Student: How does a small binder grip a site that mixes greasy side chains, charged ones and exposed strand backbone?

Tutor: It has to cover the nonpolar patches while giving any polar group it buries a partner to replace water. Here that site belongs to a Mu-like prophage FluMu N-terminal domain-containing protein from Alphaproteobacteria. Every structure and binding outcome we discuss comes from computation rather than experiment.

Student: The target sequence is: MAQYHVKNGSHVAKAFKVRGGHRVVPAGKEADIVDAKELTEAQIEAFEREGVKVKAKGGKAKTGQPELDPTALRAVHHGGGRFDIVQGDEVLASGLSKADADAFSAMSEEEKAEYVKATKT

The starting minibinder, our first baseline, is: SRSKYYAVFDKRVSFLSEKKRKIAKDPFDIFLLGAVDPDDDDPDFERELMRLVNAAIDQIIALVQ

How do they meet?

Tutor: The binder's second helix lies against target A46, F47 and E50, and its G34 and A35 form backbone hydrogen bonds with target K17 and A15. The following loop reaches target K17 and K37, and the third helix runs past target H22, V24, V12 and H11.

Student: What happens if the binder takes I to Y at position 30, F to W at position 45 and E to K at position 48?

Tutor: Predicted binding is sharply reduced. I30 originally rests on target A46, F47 and E50, and F45 on K17, G20 and G21, but now no reliable pose emerges. Larger rings may crowd the site, though these mutations can't be judged separately.

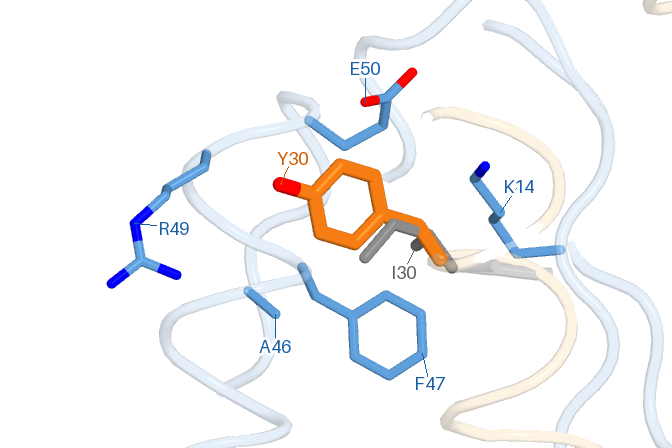
I to Y at position 30 near target A46, F47 and E50, with the old side chain gray, the new one orange and target residues blue. Each close-up shows one of several predicted models, with close polar atoms joined by dashes; some don't hold up in repeat predictions, and the text doesn't count them.

Student: And P to V at position 27, I to V at position 30 and A to L at position 35?

Tutor: This design scores far below the baseline, and its placement is uncertain. Binder A35 normally sits against target A15, where leucine may not fit, but any of the mutations could be responsible.

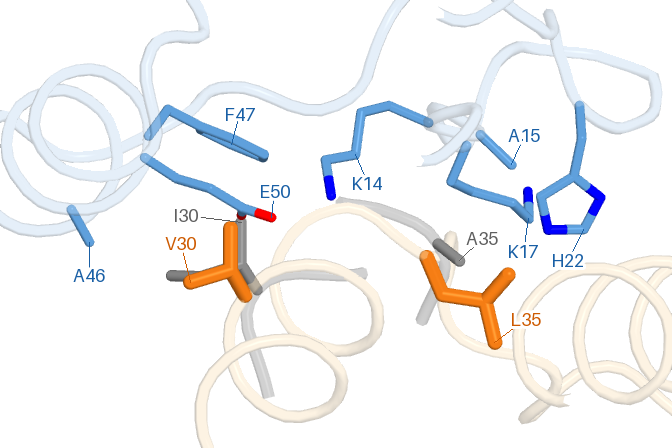
I to V at position 30 and A to L at position 35, laid onto the earlier pose near target A15, H22 and F47.

Student: What about V to G at position 36?

Tutor: It underperforms in silico. Valine has no lasting target contact and glycine only brushes target K37, yet binder D40 loses its salt bridge to target K17. Glycine's flexibility may loosen the loop carrying both binder residues.

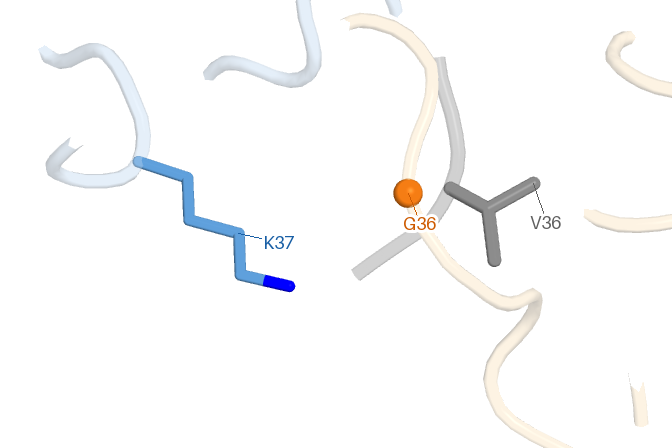
V to G at position 36, beside target K37.

Student: How about P to H at position 27, I to T at position 30 and F to D at position 45?

Tutor: That design is predicted to bind better and becomes the baseline. H27 packs against target E50 and hydrogen-bonds to it, where proline hardly reaches. T30 also bonds to E50 while keeping contact with F47. D45 trades the ring's packing on target G20 and G21 for a salt bridge to K17 and a hydrogen bond to H22. Giving charged target groups polar partners plausibly helps, though no single mutation can take the credit.

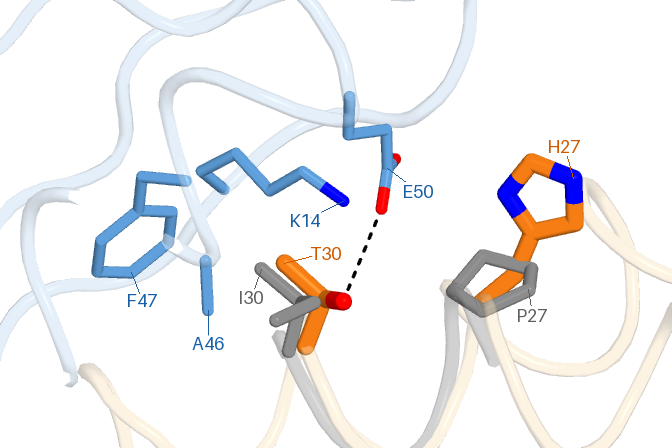
I to T at position 30 and P to H at position 27 near target F47 and E50, with the old binder laid onto the new pose.

Student: What does F to T at position 31 do?

Tutor: The modelled interaction gets much weaker. Phenylalanine covers target A15, whereas threonine only grazes V12, K14 and A15. Binder H27 shifts its packing from target E50 to V12, and a new hydrogen bond from T30 to target K14 doesn't compensate. This patch seems to need a large nonpolar cover.

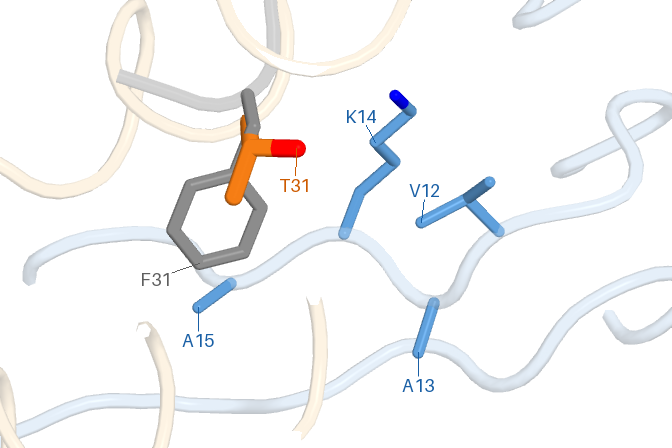
F to T at position 31, near target V12, K14 and A15.

Student: And A to Y at position 35?

Tutor: Predicted binding drops steeply, and the binder has no dependable pose. Alanine's backbone hydrogen-bonds to target A15 and H22, an approach so close that a ring probably has no room.

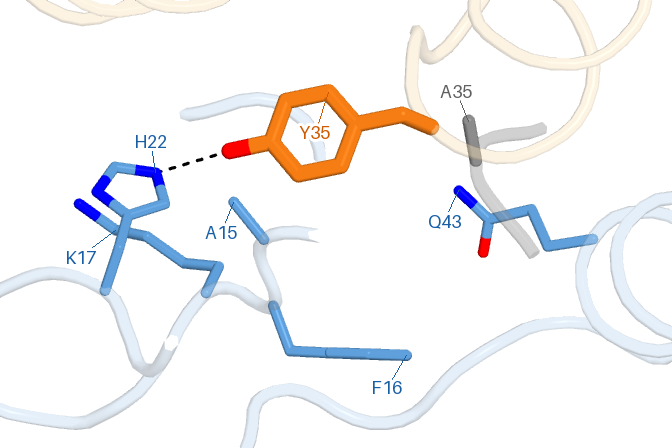
A to Y at position 35, near target A15, K17 and H22.

Student: What about E to R at position 48?

Tutor: Predicted binding is essentially unchanged, so the baseline stays. Glutamate skims target G21 and H22, and arginine skims G20. With so little contact, reversing the charge apparently matters little.

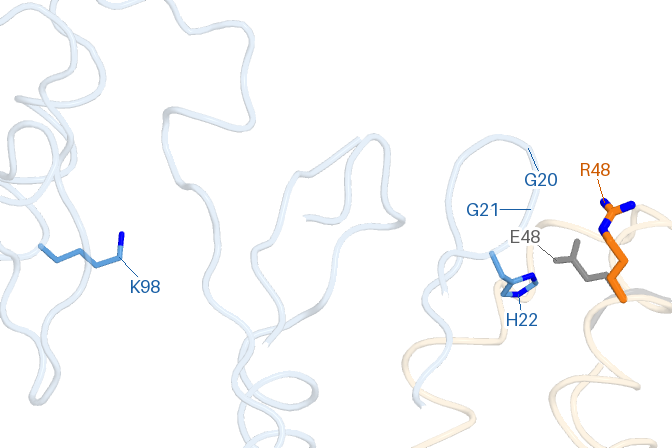
E to R at position 48, near target G20, G21 and H22.

Student: How does A to L at position 56 fare?

Tutor: It scores below the baseline. Leucine presses on target V12, which alanine hardly reaches, and binder E48 gains a hydrogen bond to target H22. But binder I60 loses V12 and L33 loses target F47, so the added bulk may displace existing packing.

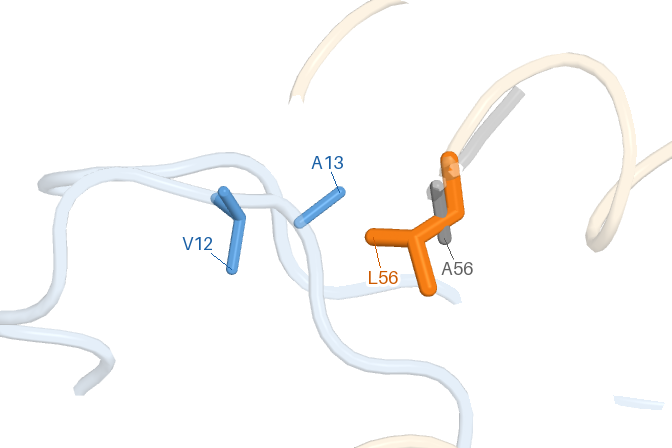
A to L at position 56, beside target V12 and A13.

Student: And L to T at position 49?

Tutor: It scores about level with the baseline and isn't kept. Threonine retains little of leucine's contact with target H22, and binder L52 slips off target V24. That packing looks dispensable here.

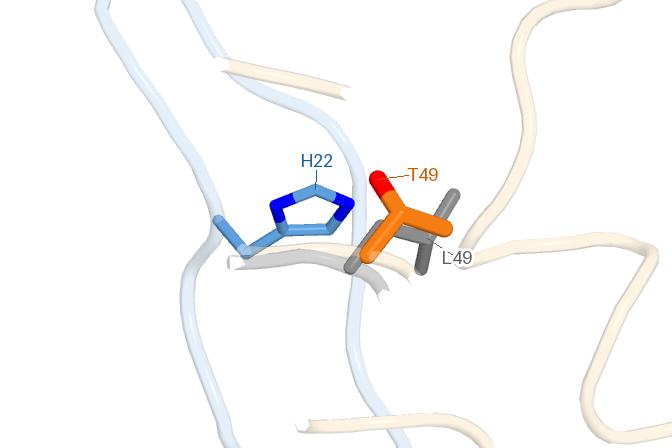
L to T at position 49, beside target H22.

Student: What about L to I at position 63?

Tutor: The modelled interaction holds steady, and we keep leucine. Both isomers lie against target H11, which seems indifferent to their branching.

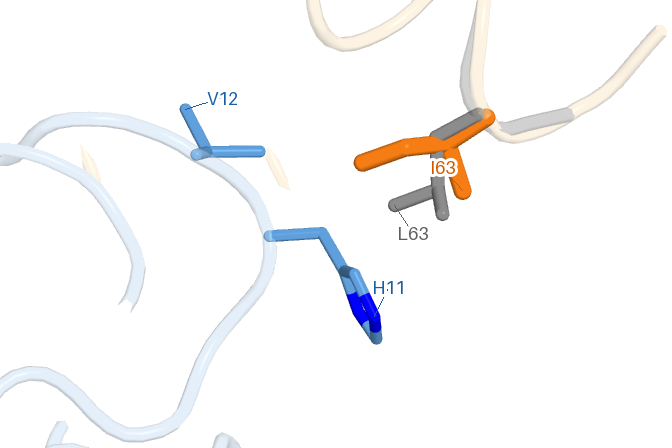
L to I at position 63 near target H11 and V12, with the old binder laid onto the new pose.

Student: And I to L at position 60?

Tutor: Predicted binding hardly moves, so isoleucine stays. Leucine offers target V12 a similar nonpolar surface. Binder E48 picks up a hydrogen bond to target H22, without evident benefit.

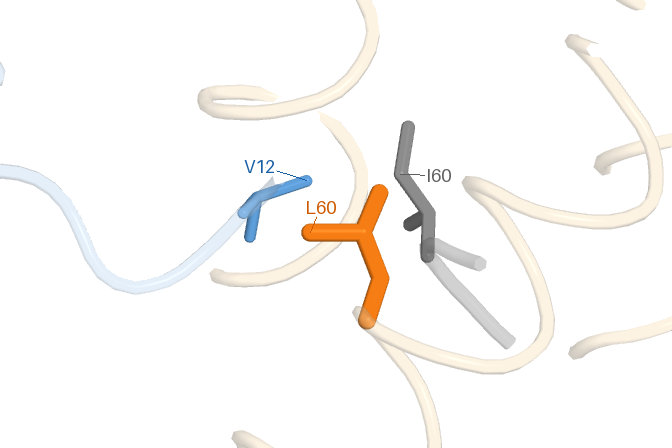
I to L at position 60, beside target V12.

Student: Suppose we combine D to K at position 39, E to M at position 48 and I to L at position 60?

Tutor: That design is predicted to bind worse. Position 39 stays clear of the target, M48 only brushes target H22, and L60 still meets V12, so the contacts offer no explanation. Since L60 alone is neutral, suspicion falls on the charge changes or the combination.

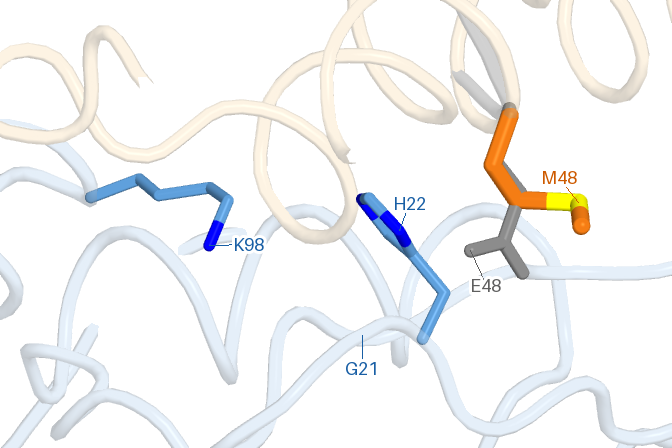
E to M at position 48, near target G21 and H22.

Student: What about D to Q at position 37, E to A at position 48 and Q to Y at position 59?

Tutor: It underperforms badly in silico, with no trustworthy pose. In the baseline, binder D37 lies against target K17 and K37, while Q59 hydrogen-bonds to the backbone of target A13. Losing the charge or that bond could matter, but their effects are entangled.

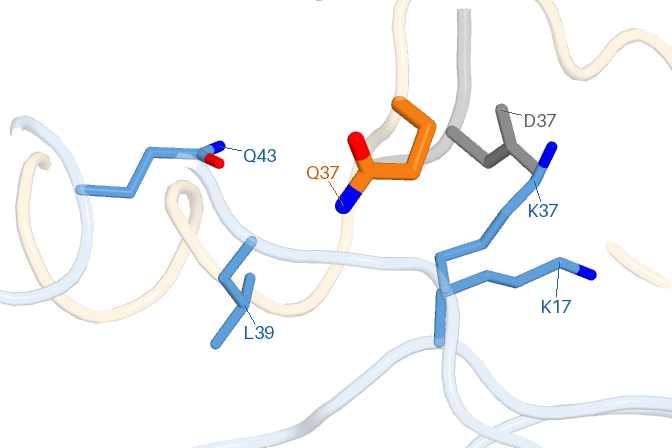
D to Q at position 37, near target K17, K37 and Q43.

Student: And N to Q at position 54?

Tutor: Predicted binding is improved, making this the new baseline. Neither side chain has a lasting target contact. Binder E48 gains a hydrogen bond to target H22, but that bond also appears in designs that don't improve. Glutamine suits helices better than asparagine, so it may steady the third helix.

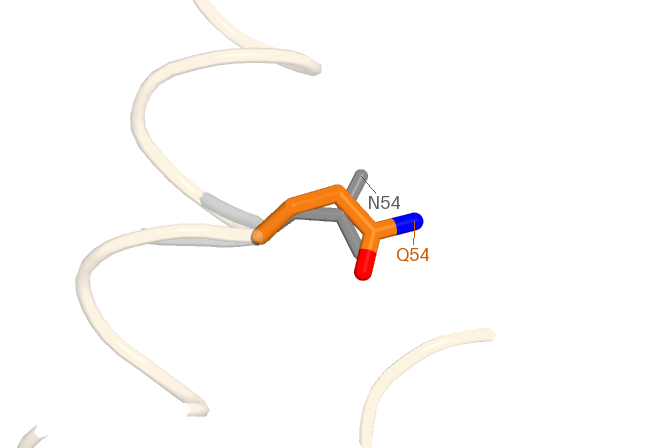
N to Q at position 54, with the old binder laid onto the new pose and no target residue close enough to draw.

Student: What does A to V at position 35 do?

Tutor: It is predicted to bind far worse. Valine touches target A15 and H22 but loses alanine's backbone hydrogen bonds to them, and binder D37 and D40 stop packing against target K17. As with tyrosine, the likely cause is bulk holding the chains apart.

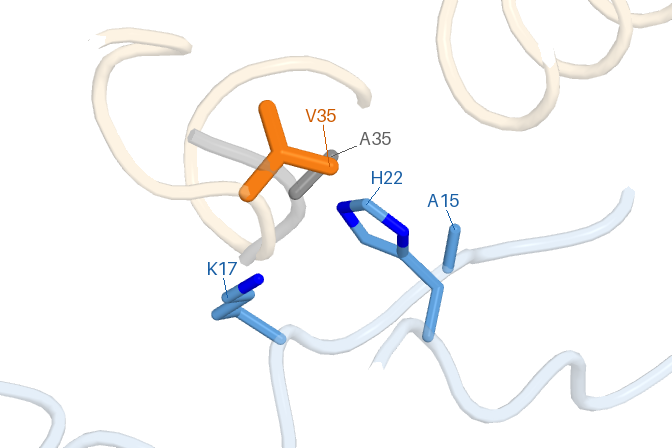
A to V at position 35, near target A15, K17 and H22.

Student: And D to E at position 37?

Tutor: The design scores far below the baseline. Glutamate forms a salt bridge with target K37 but leaves K17. Binder H27 also loses its packing on target E50, and E48 its hydrogen bonds to target H22. The charge is the same, so the extra length probably disturbs the fit.

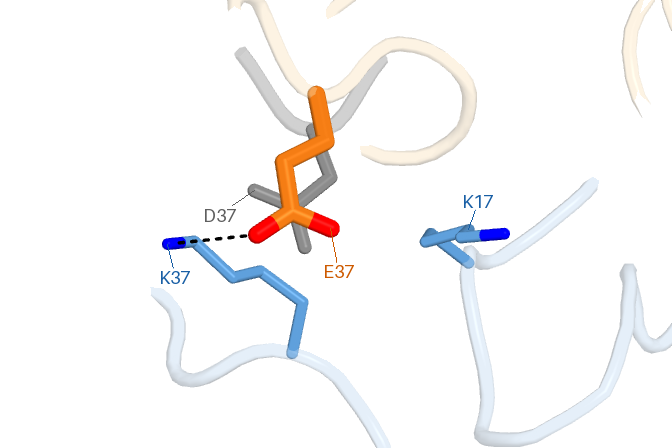
D to E at position 37, near target K17 and K37.

Student: How about I to V at position 60?

Tutor: The modelled interaction gets weaker. Valine still meets target V12, but binder E48 loses its hold on target H22, while D45 gains a hydrogen bond there. Since leucine is tolerated, the smaller side chain may let the helix settle differently.

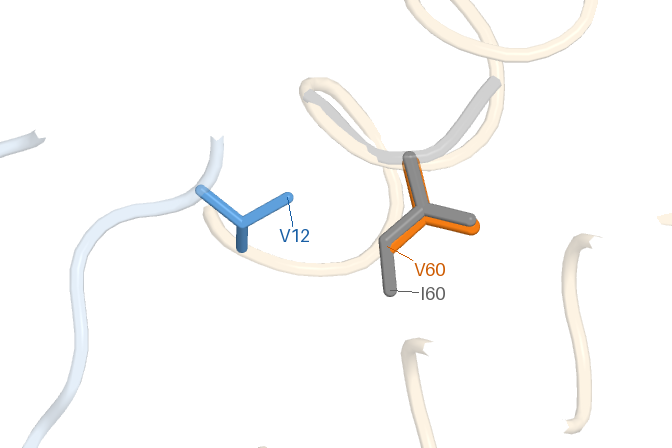
I to V at position 60, beside target V12.

Student: And V to Y at position 36?

Tutor: It outperforms the baseline in silico and replaces it. Both residues only graze target K37, so the contacts don't explain the gain. Given glycine's result, a substantial side chain may help shape the loop.

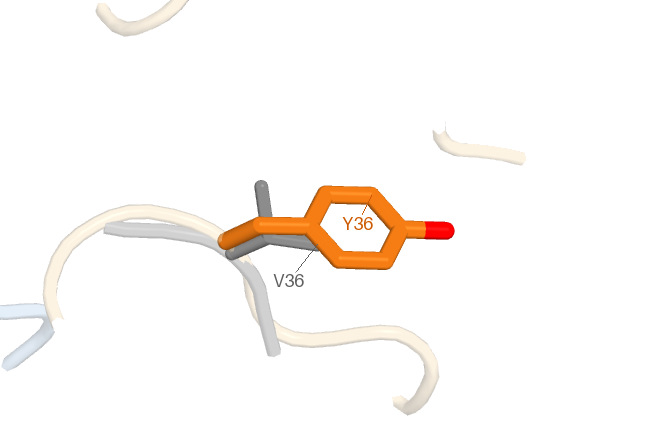
V to Y at position 36, with the old binder laid onto the new pose and no target residue close enough to draw.

Student: Which design comes out best overall?

Tutor: That one, which carries H27, T30, Y36, D45 and Q54. It is predicted to bind far better than the start, with a confidently modelled interface. Its sequence is: SRSKYYAVFDKRVSFLSEKKRKIAKDHFDTFLLGAYDPDDDDPDDERELMRLVQAAIDQIIALVQ

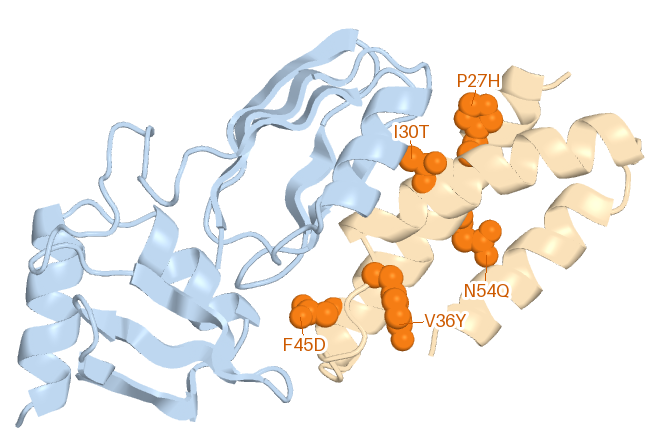
The whole final complex, with the target pale blue, the binder pale orange and side chains that differ from the start as orange spheres.

Student: So what does this target want from a binder?

Tutor: The predictions favor a close backbone approach to target A15 and K17 through binder G34 and A35, with a large nonpolar F31 covering A15. Around that core, they favor hydrogen-bonding H27 and T30 facing target E50, and aspartates at binder positions 37, 40 and 45 around target K17, although H27, T30 and D45 are supported only as a group.

Binder L33 covers target F47, Q59 bonds to target A13, and isoleucine or leucine suits positions 60 and 63, against target V12 and H11. Y36 and Q54 seem to help indirectly. The predictions argue against enlarging positions 35 or 56, shrinking 31 or 60, lengthening D37, or putting glycine at 36.